The target is an HTH asnC-type domain-containing protein from Alphaproteobacteria.

Target sequence: MELADRIGLSPTPCGRRVKRLEDEGVILGYAARIDPAALGQNISVLVSVRLARHGPEGTDQFLATIADRPEVTECLLVTGNIDFMLRVWVSDIEALGTFIRDVLQSIPAVAETTTMVILKQGAR

Starting minibinder sequence: SLMAEALAEGEELAEKGDARAEELGKGYRATLYLEMTMRKESARLKFTVVITDENDNVVEIKELEITIPLNN

The predicted pose of the binder on its target:
């Protein structure tokens, strides 16, 4: 929808599907994608976030905090047992743990975060 | 730190997985996954080493789970 406006094209079938996800609350927004490796951020992970309370103050503080962090390149509102899905770029797994603890878990409304990442894959 | 120590244990599991994949032969490989669940008081790290053959069929799985207290 906004992508079509930015490049001057009519909505496509893909654009209609994206609009439905936005209307359903699955997609909250968009951001430019920057190669984080150029910034020394070598690992990309998805982090699910569950809030303990959904009051507007806690939610607003969470979103404001995330908006200020360059490590977070995407933030999606999702349905189900979690509230948000973040795309996070960090230098390594220890840095990921530190980011989650010091940035995400410092937000009072945040109850739990979960991520899964491939740490190592051997050669065939 | 406790986090660094837990990550080191995961790396040891991966090294054993690599050795096992080499023992099984060409086409086998080990993949180390981490699922990290964090709360205010603790972090739970679940390491999984999955060994697959050349067709990506799973032939062996080993798991290690470590819980770390967090002091905020």
């Amino acid at each position: 929808m906004e992508l079509a406006d930015r490049i001057g094209l009519s909505p496509t079938p893909c654009g209609r599907r994206v609009k439905r996800l936005e209307d359903e609350g699955v997609i909250l927004g968009y951001a430019a994608r920057i190669d984080p490796a150029a910034l020394g951020q070598n690992i990309s992970v998805l982090v699910s976030v569950r809030l303990a309370r959904h009051g507007p103050e806690g939610t607003d503080q969470f979103l404001a905090t995330i908006a200020d962090r360059p490590e977070v390149t995407e933030c999606l509102l999702v349905t189900g047992n979690i509230d948000f899905m973040l795309r996070v770029w960090v230098s390594d797994i220890e840095a990921l743990g530190t980011f989650i603890r010091d940035v995400l878990q410092s937000i009072p409304a945040v109850a739990e975060t979960t991520t899964m990442v491939i740490l190592k894959q051997g050669a065939r | 730190s406790l986090m660094a120590e837990a990550l080191a244990e995961g790396e040891e599991l991966a090294e054993k997985g690599d050795a096992r994949a080499e023992e099984l032969g060409k086409g086998y490989r080990a993949t180390l996954y981490l699922e990290m669940t964090m709360r205010k008081e603790s972090a739970r790290l679940k390491f999984t080493v999955v060994i697959t053959d050349e067709n990506d069929n799973v032939v062996e799985i080993k798991e290690l789970e470590i819980t770390i207290p967090l002091n905020n």

The structures and binding effects described here, however plausible, are computed predictions and have not been measured.

Swapped into the starting design, L34V is predicted to impair binding. The binder's L34 lies in its first strand, pairing its backbone with the target's V117 and resting its side chain against L119. Valine keeps both contacts, but the binder's M36 loses its packing against the target's L96 and T115. A shorter side chain that branches next to the backbone may change how this stretch of strand sits. The starting design remains the running best.

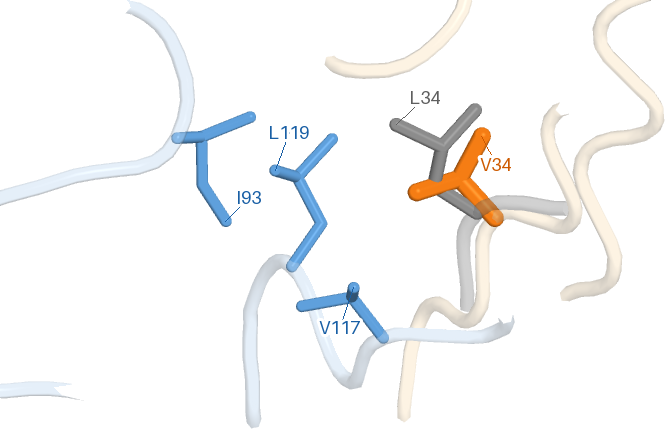
L34V beside the target's I93, V117 and L119, with the old side chain in gray, the new one in orange and target residues in blue. These views use one predicted model apiece and draw its polar contacts as dashes; the discussion ignores those that don't recur across predictions.

Mutant A14N+T31P+M38G+D53F shows a large loss in predicted affinity, and the complex cannot be modelled reliably. Before the swaps, the binder's A14 grazes the target's K120, T31 hydrogen-bonds to Q121, M38 lies against I100 and R101, and the backbone of D53 bonds to R124. Proline suits strands poorly and glycine removes a packing side chain, so either could be harmful, but their effects cannot be separated from the rest.

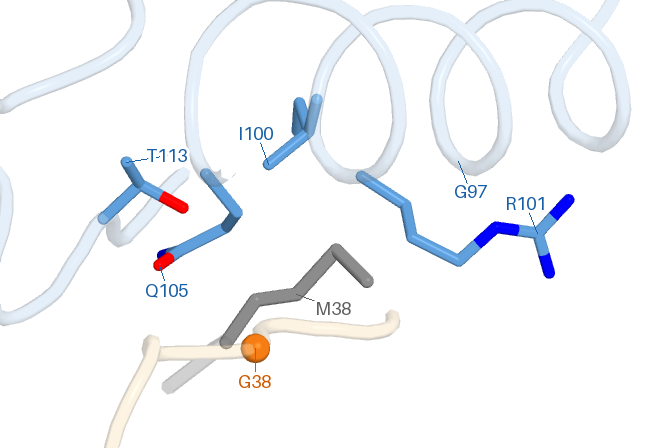
M38G, laid onto the earlier design's pose, with the target's G97, I100, R101, Q105 and T113.

Should the binder carry E11D, its affinity is expected to hold about steady. E11, on the binder's helix, only brushes the target's K120, and the shorter aspartate makes no lasting contact. So marginal an interaction seems to cost little when lost. The swap is not kept.

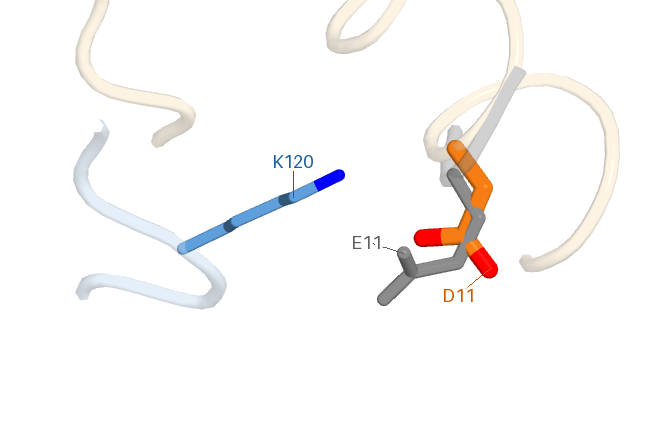
E11D and the target's K120.

When M38F is introduced, the modelled complex is tighter. Near the end of the binder's first strand, M38 lies against the target's helical residues I100 and R101, while its backbone bonds to Q105 and T113. Phenylalanine keeps all of this and extends the packing to G97 and Q105. Glycine leaves room on a helix surface, and a flat, rigid ring probably covers that space better than methionine does. This mutant becomes the running best.

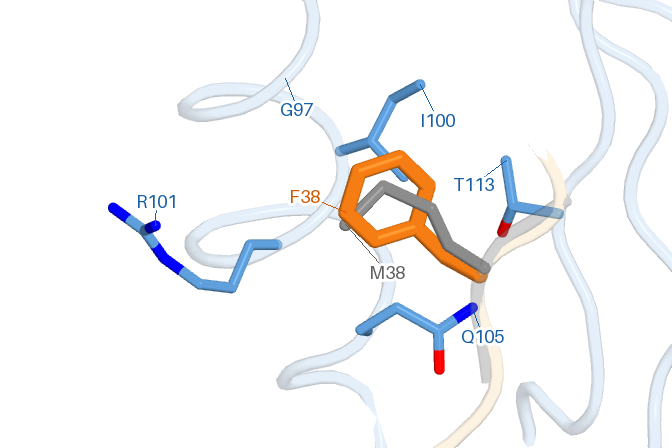
M38F among the target's G97, I100, R101, Q105 and T113.

Where E11Q+L34F+E35K is made, predicted affinity drops sharply, leaving no trustworthy model of the complex. In the running best, the binder's E11 forms a salt bridge with the target's K120, L34 meets V117 and L119, and E35 lies across T114 and M116. The swaps remove one charge, reverse another and put a ring in the middle of the paired strand. Crowding at position 34 is plausible, though this mutant cannot establish it.

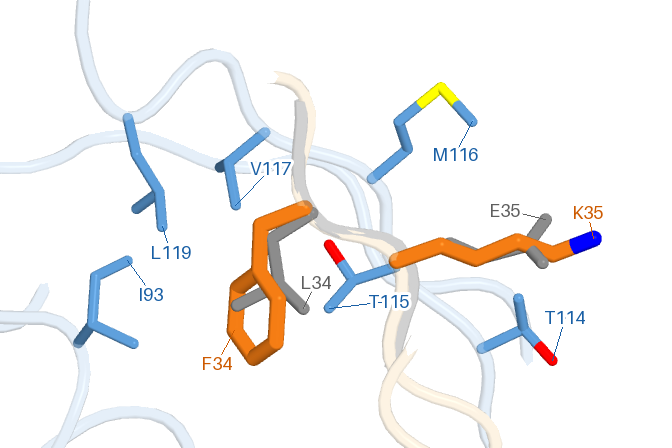
L34F+E35K, laid onto the earlier design's pose, with the target's I93, T114, T115, M116, V117 and L119.

The L32W mutant looks, in prediction, like a worse binder than the running best. The binder's L32 makes backbone hydrogen bonds with the target's L119 and K120, and its side chain touches L119. Tryptophan retains these and also lies against K120, so the contacts do not explain the loss. The bulky indole may simply fit awkwardly here, and leucine stays.

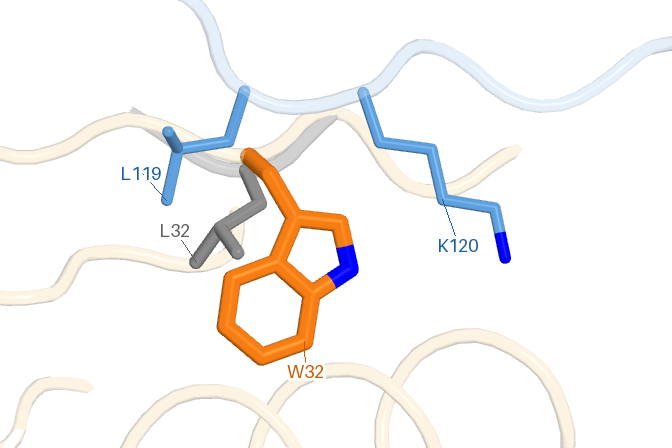
L32W beside the target's L119 and K120.

Swapped into the running best, L34I severely impairs predicted binding. Isoleucine preserves the backbone pairing with the target's V117 and the contact with L119, and even adds packing against V117. Farther along the strand, however, the binder's R29 loses touch with the target's G122. Isoleucine and valine both branch next to the backbone and both disturb contacts elsewhere, which suggests that leucine's shape matters as well as its hydrophobicity.

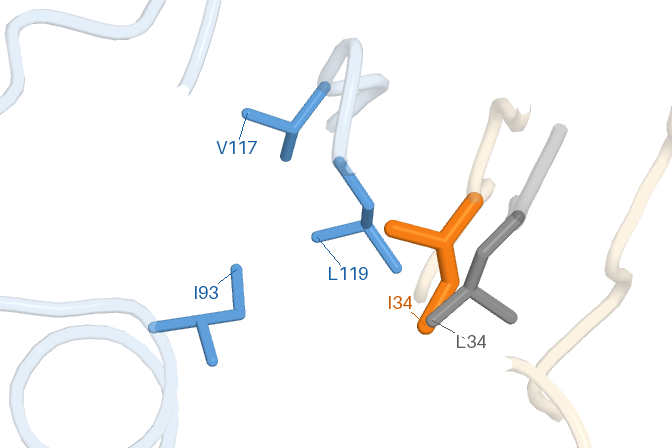
L34I with the target's I93, V117 and L119.

Mutant M3F+R29I+Y33F+E35K brings a gain in computed affinity. On the binder's helix, M3 only skims the target's E94, whereas F3 settles against E94 and G97. In the binder's strand, R29 holds a positive charge close to the target's R124. I29 removes that likely repulsion and lies along G122, A123 and R124, giving up the contact with Q121.

F33 keeps the tyrosine's contact with the target's I118 and adds M116, while K35 keeps T114 but lets go of M116. The binder's unchanged L34 now also reaches the target's I93. Better nonpolar coverage and charge relief are both reasonable explanations, but no swap can be credited alone. All four pass into the running best.

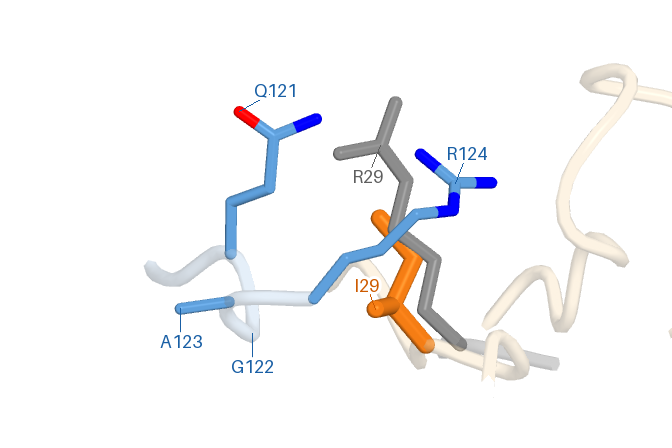
R29I alongside the target's Q121, G122, A123 and R124.

Should the binder carry D18E, its predicted affinity stays much the same. D18, on the binder's helix, forms a salt bridge with the target's K120, which the longer glutamate only grazes. The binder's F38 also loses contact with the target's G97. The exact geometry of this ion pair appears to matter little, at least while the negative charge remains. D18 is retained.

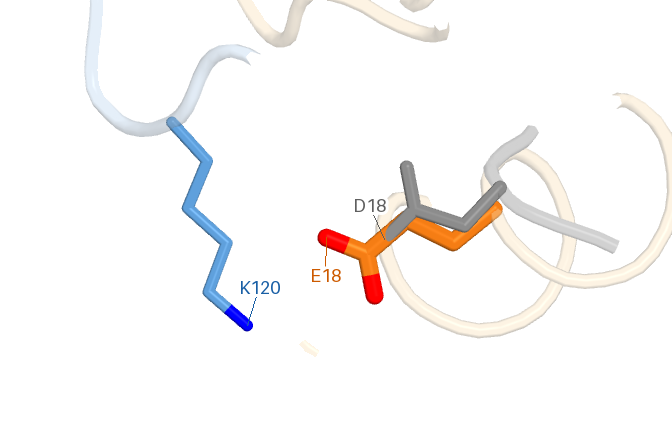
D18E and the target's K120.

When K40W is introduced, the complex is predicted to be weaker. From the loop after the binder's first strand, K40 donates hydrogen bonds to the backbone of the target's Q105, I107 and V110, where a helix gives way to a loop. A lysine amino group is well suited to such a cluster of carbonyl oxygens. Tryptophan makes only glancing contact with Q105 and A111, and the lost bonds probably account for the decline.

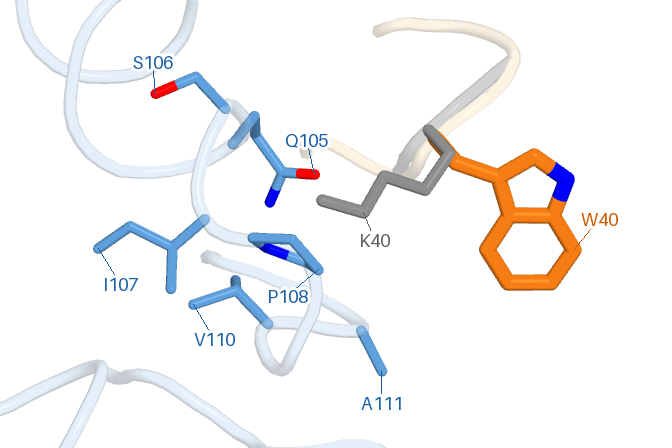
K40W near the target's Q105, S106, I107, P108, V110 and A111.

Where D53N is made, computed affinity is essentially preserved. This binder loop residue bonds to the target's R124 through its backbone, which asparagine does equally well, so its charge seems dispensable. Elsewhere, contact with the target's I93 shifts from the binder's L34 to F3. The running best is unchanged.

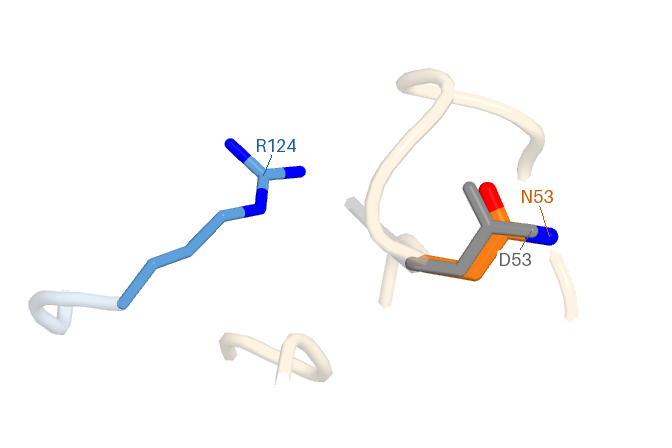
D53N and the target's R124.

The D18E+K35F+M36K+F38M mutant looks like a far worse binder than the running best, with no dependable predicted complex. D18E is tolerated alone, and F38M gives back the ring's predicted advantage. K35F replaces a binder residue touching the target's T114, while M36K puts a charge where methionine nestles against the target's L96 and T115. Burying that charge could be costly, but it is not tested in isolation.

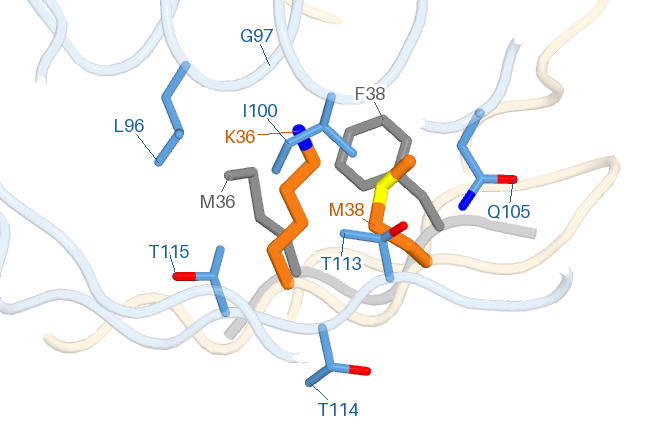
F38M+M36K, laid onto the earlier design's pose, with the target's L96, G97, I100, Q105, T113, T114 and T115.

Swapped into the running best, D18T+K35R+D53P+E54R greatly impairs modelled binding. R35 still touches the target's T114, but T18 loses the salt bridge to K120. The target's R124 loses its bond to the backbone at binder position 53, its faint contact with position 54, and its contacts with the binder's G27 and I29. The binder's L34 also leaves the target's I93. Proline may reshape the loop and the new arginine may repel R124, so a disrupted site around that residue is a likely contributor.

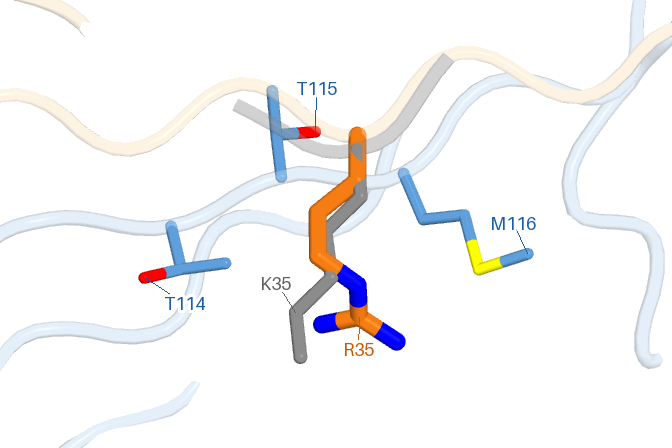
K35R beside the target's T114, T115 and M116.

Mutant I29N+A30P+T67E shows a loss in predicted affinity. In the binder's first strand, N29 only skims the target's G122, A123 and R124, which isoleucine covers well, while P30 keeps a backbone bond to G122. Position 67, in the third strand, has no persistent target contact before or after. The binder's G27 and T52 both lose hydrogen bonds to R124, and contact with the target's I93 passes from L34 to F3. A looser hold on the target's tail may explain the result, though the swaps are not separated.

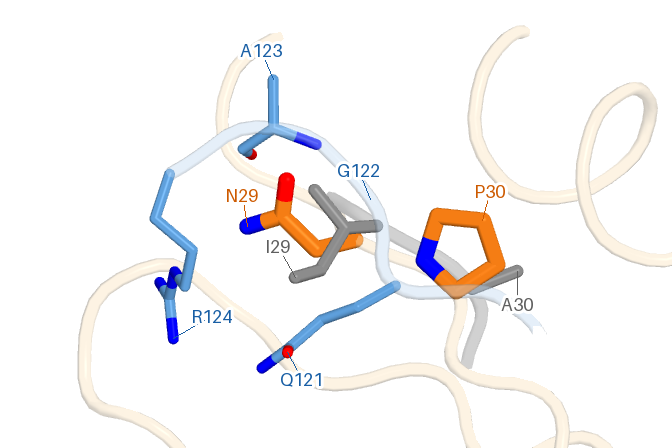
I29N+A30P with the target's Q121, G122, A123 and R124.

Should the binder carry E54D, its affinity is expected to change little. E54 sits in a binder loop at the fringe of the target's R124. Aspartate keeps the charge and gives up only that faint contact. The swap is not carried forward.

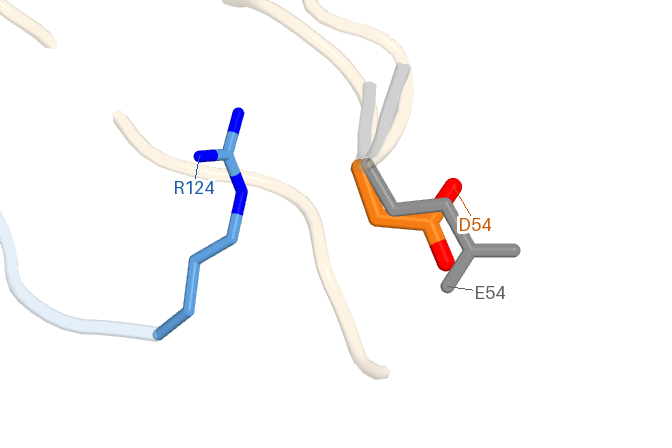
E54D and the target's R124.

When L32E+L45F+I61V is introduced, the predicted complex is tighter. The binder's E32 keeps its backbone bonds to the target's L119 and K120 and still leans on L119, so leucine is not essential here. Positions 45 and 61, in the second and third strands, make no sustained target contact in either form.

The changes appear elsewhere: the binder's S1 gains a hydrogen bond to the target's E94, and L2 and F38 gain packing against R101. Meanwhile the binder's F3 leaves E94 and L34 leaves I93. The swaps may adjust how the binder's helix sits on its own sheet, but that is an inference, and none is isolated. All three join the running best.

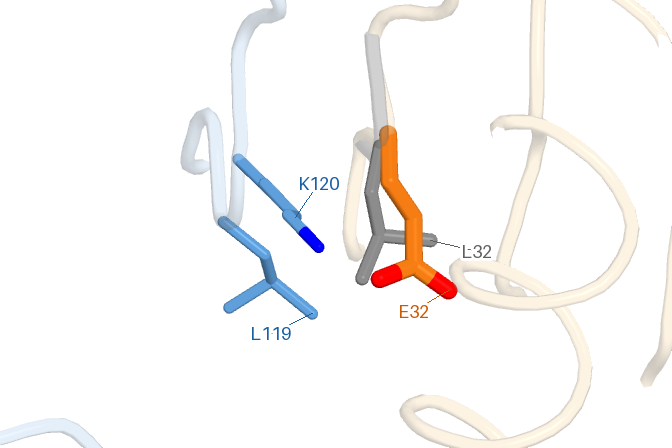
L32E beside the target's L119 and K120.

Where L34Q is made, predicted affinity falls steeply and no credible complex emerges. Glutamine brings a polar amide to the spot where the binder's leucine meets the target's L119 and pairs with V117. Together with the valine and isoleucine results, this suggests that the site needs both a nonpolar side chain and a particular shape. L34 stays.

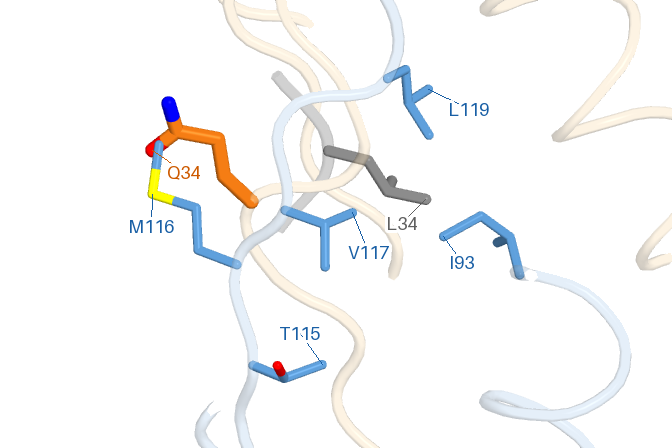
L34Q, laid onto the earlier design's pose, with the target's I93, T115, M116, V117 and L119.

The R39L mutant looks, by computation, like a much worse binder than the running best, and cannot be placed on the target with confidence. At the end of the binder's first strand, R39 lies against the target's E112 and forms a salt bridge with it. Leucine cannot supply that charge pairing, which probably helps secure this end of the interface.

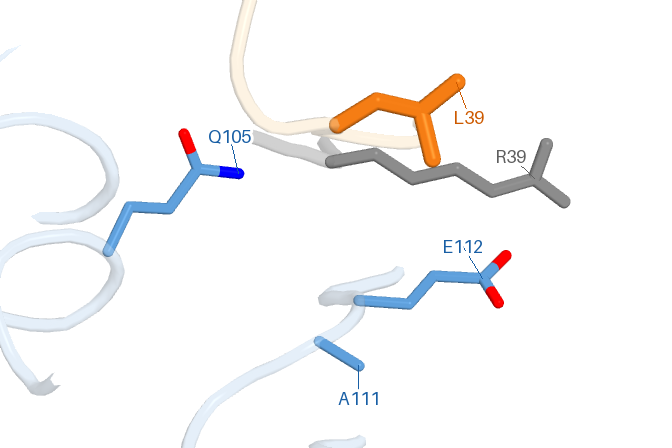
R39L near the target's Q105, A111 and E112.

The best design overall carries M3F+R29I+L32E+Y33F+E35K+M38F+L45F+I61V. Its interface is modelled with confidence, and it is predicted to bind far better than the starting design.

Final sequence: SLFAEALAEGEELAEKGDARAEELGKGYIATEFLKMTFRKESARFKFTVVITDENDNVVEVKELEITIPLNN

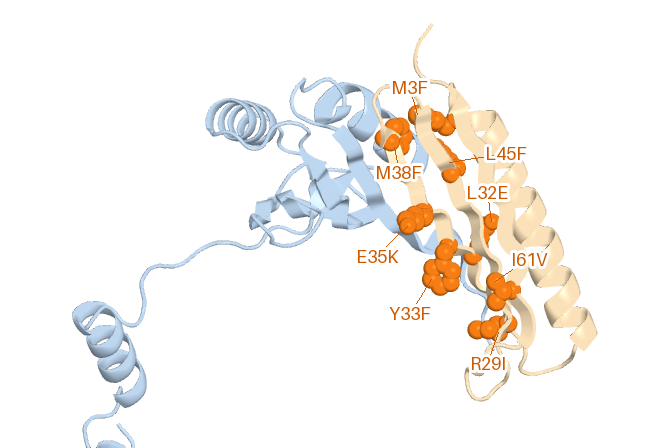
The whole final complex, with the target in pale blue, the binder in pale orange and side chains that differ from the start as orange spheres.

Against this target, the predictions favor a binder strand, roughly positions 30 to 38, whose backbone pairs with the target from G122 back to T113. Along it, they favor leucine at binder position 34 against the target's L119, and phenylalanine at 38 over G97, I100 and R101. M36 supplies nonpolar packing against the target's L96 and T115. The binder's F3, I29 and F33 extend the nonpolar coverage, although their support comes only from a combined mutant.

At one end of the strand, the predictions favor the binder's R39 for the target's E112, and K40 for the backbone of Q105, I107 and V110. At the other, they favor keeping the binder's G27, T52, D53 and D56 arranged around the target's R124. Conservative swaps at binder positions 11, 18, 53 and 54 make little predicted difference.

The swaps to avoid are valine, isoleucine or glutamine at binder position 34, tryptophan at 32 or 40, and leucine at 39. Prolines at 30, 31 or 53, lysine at 36 and positive charge near the target's R124 also warrant caution, though the evidence against them comes only from combined swaps.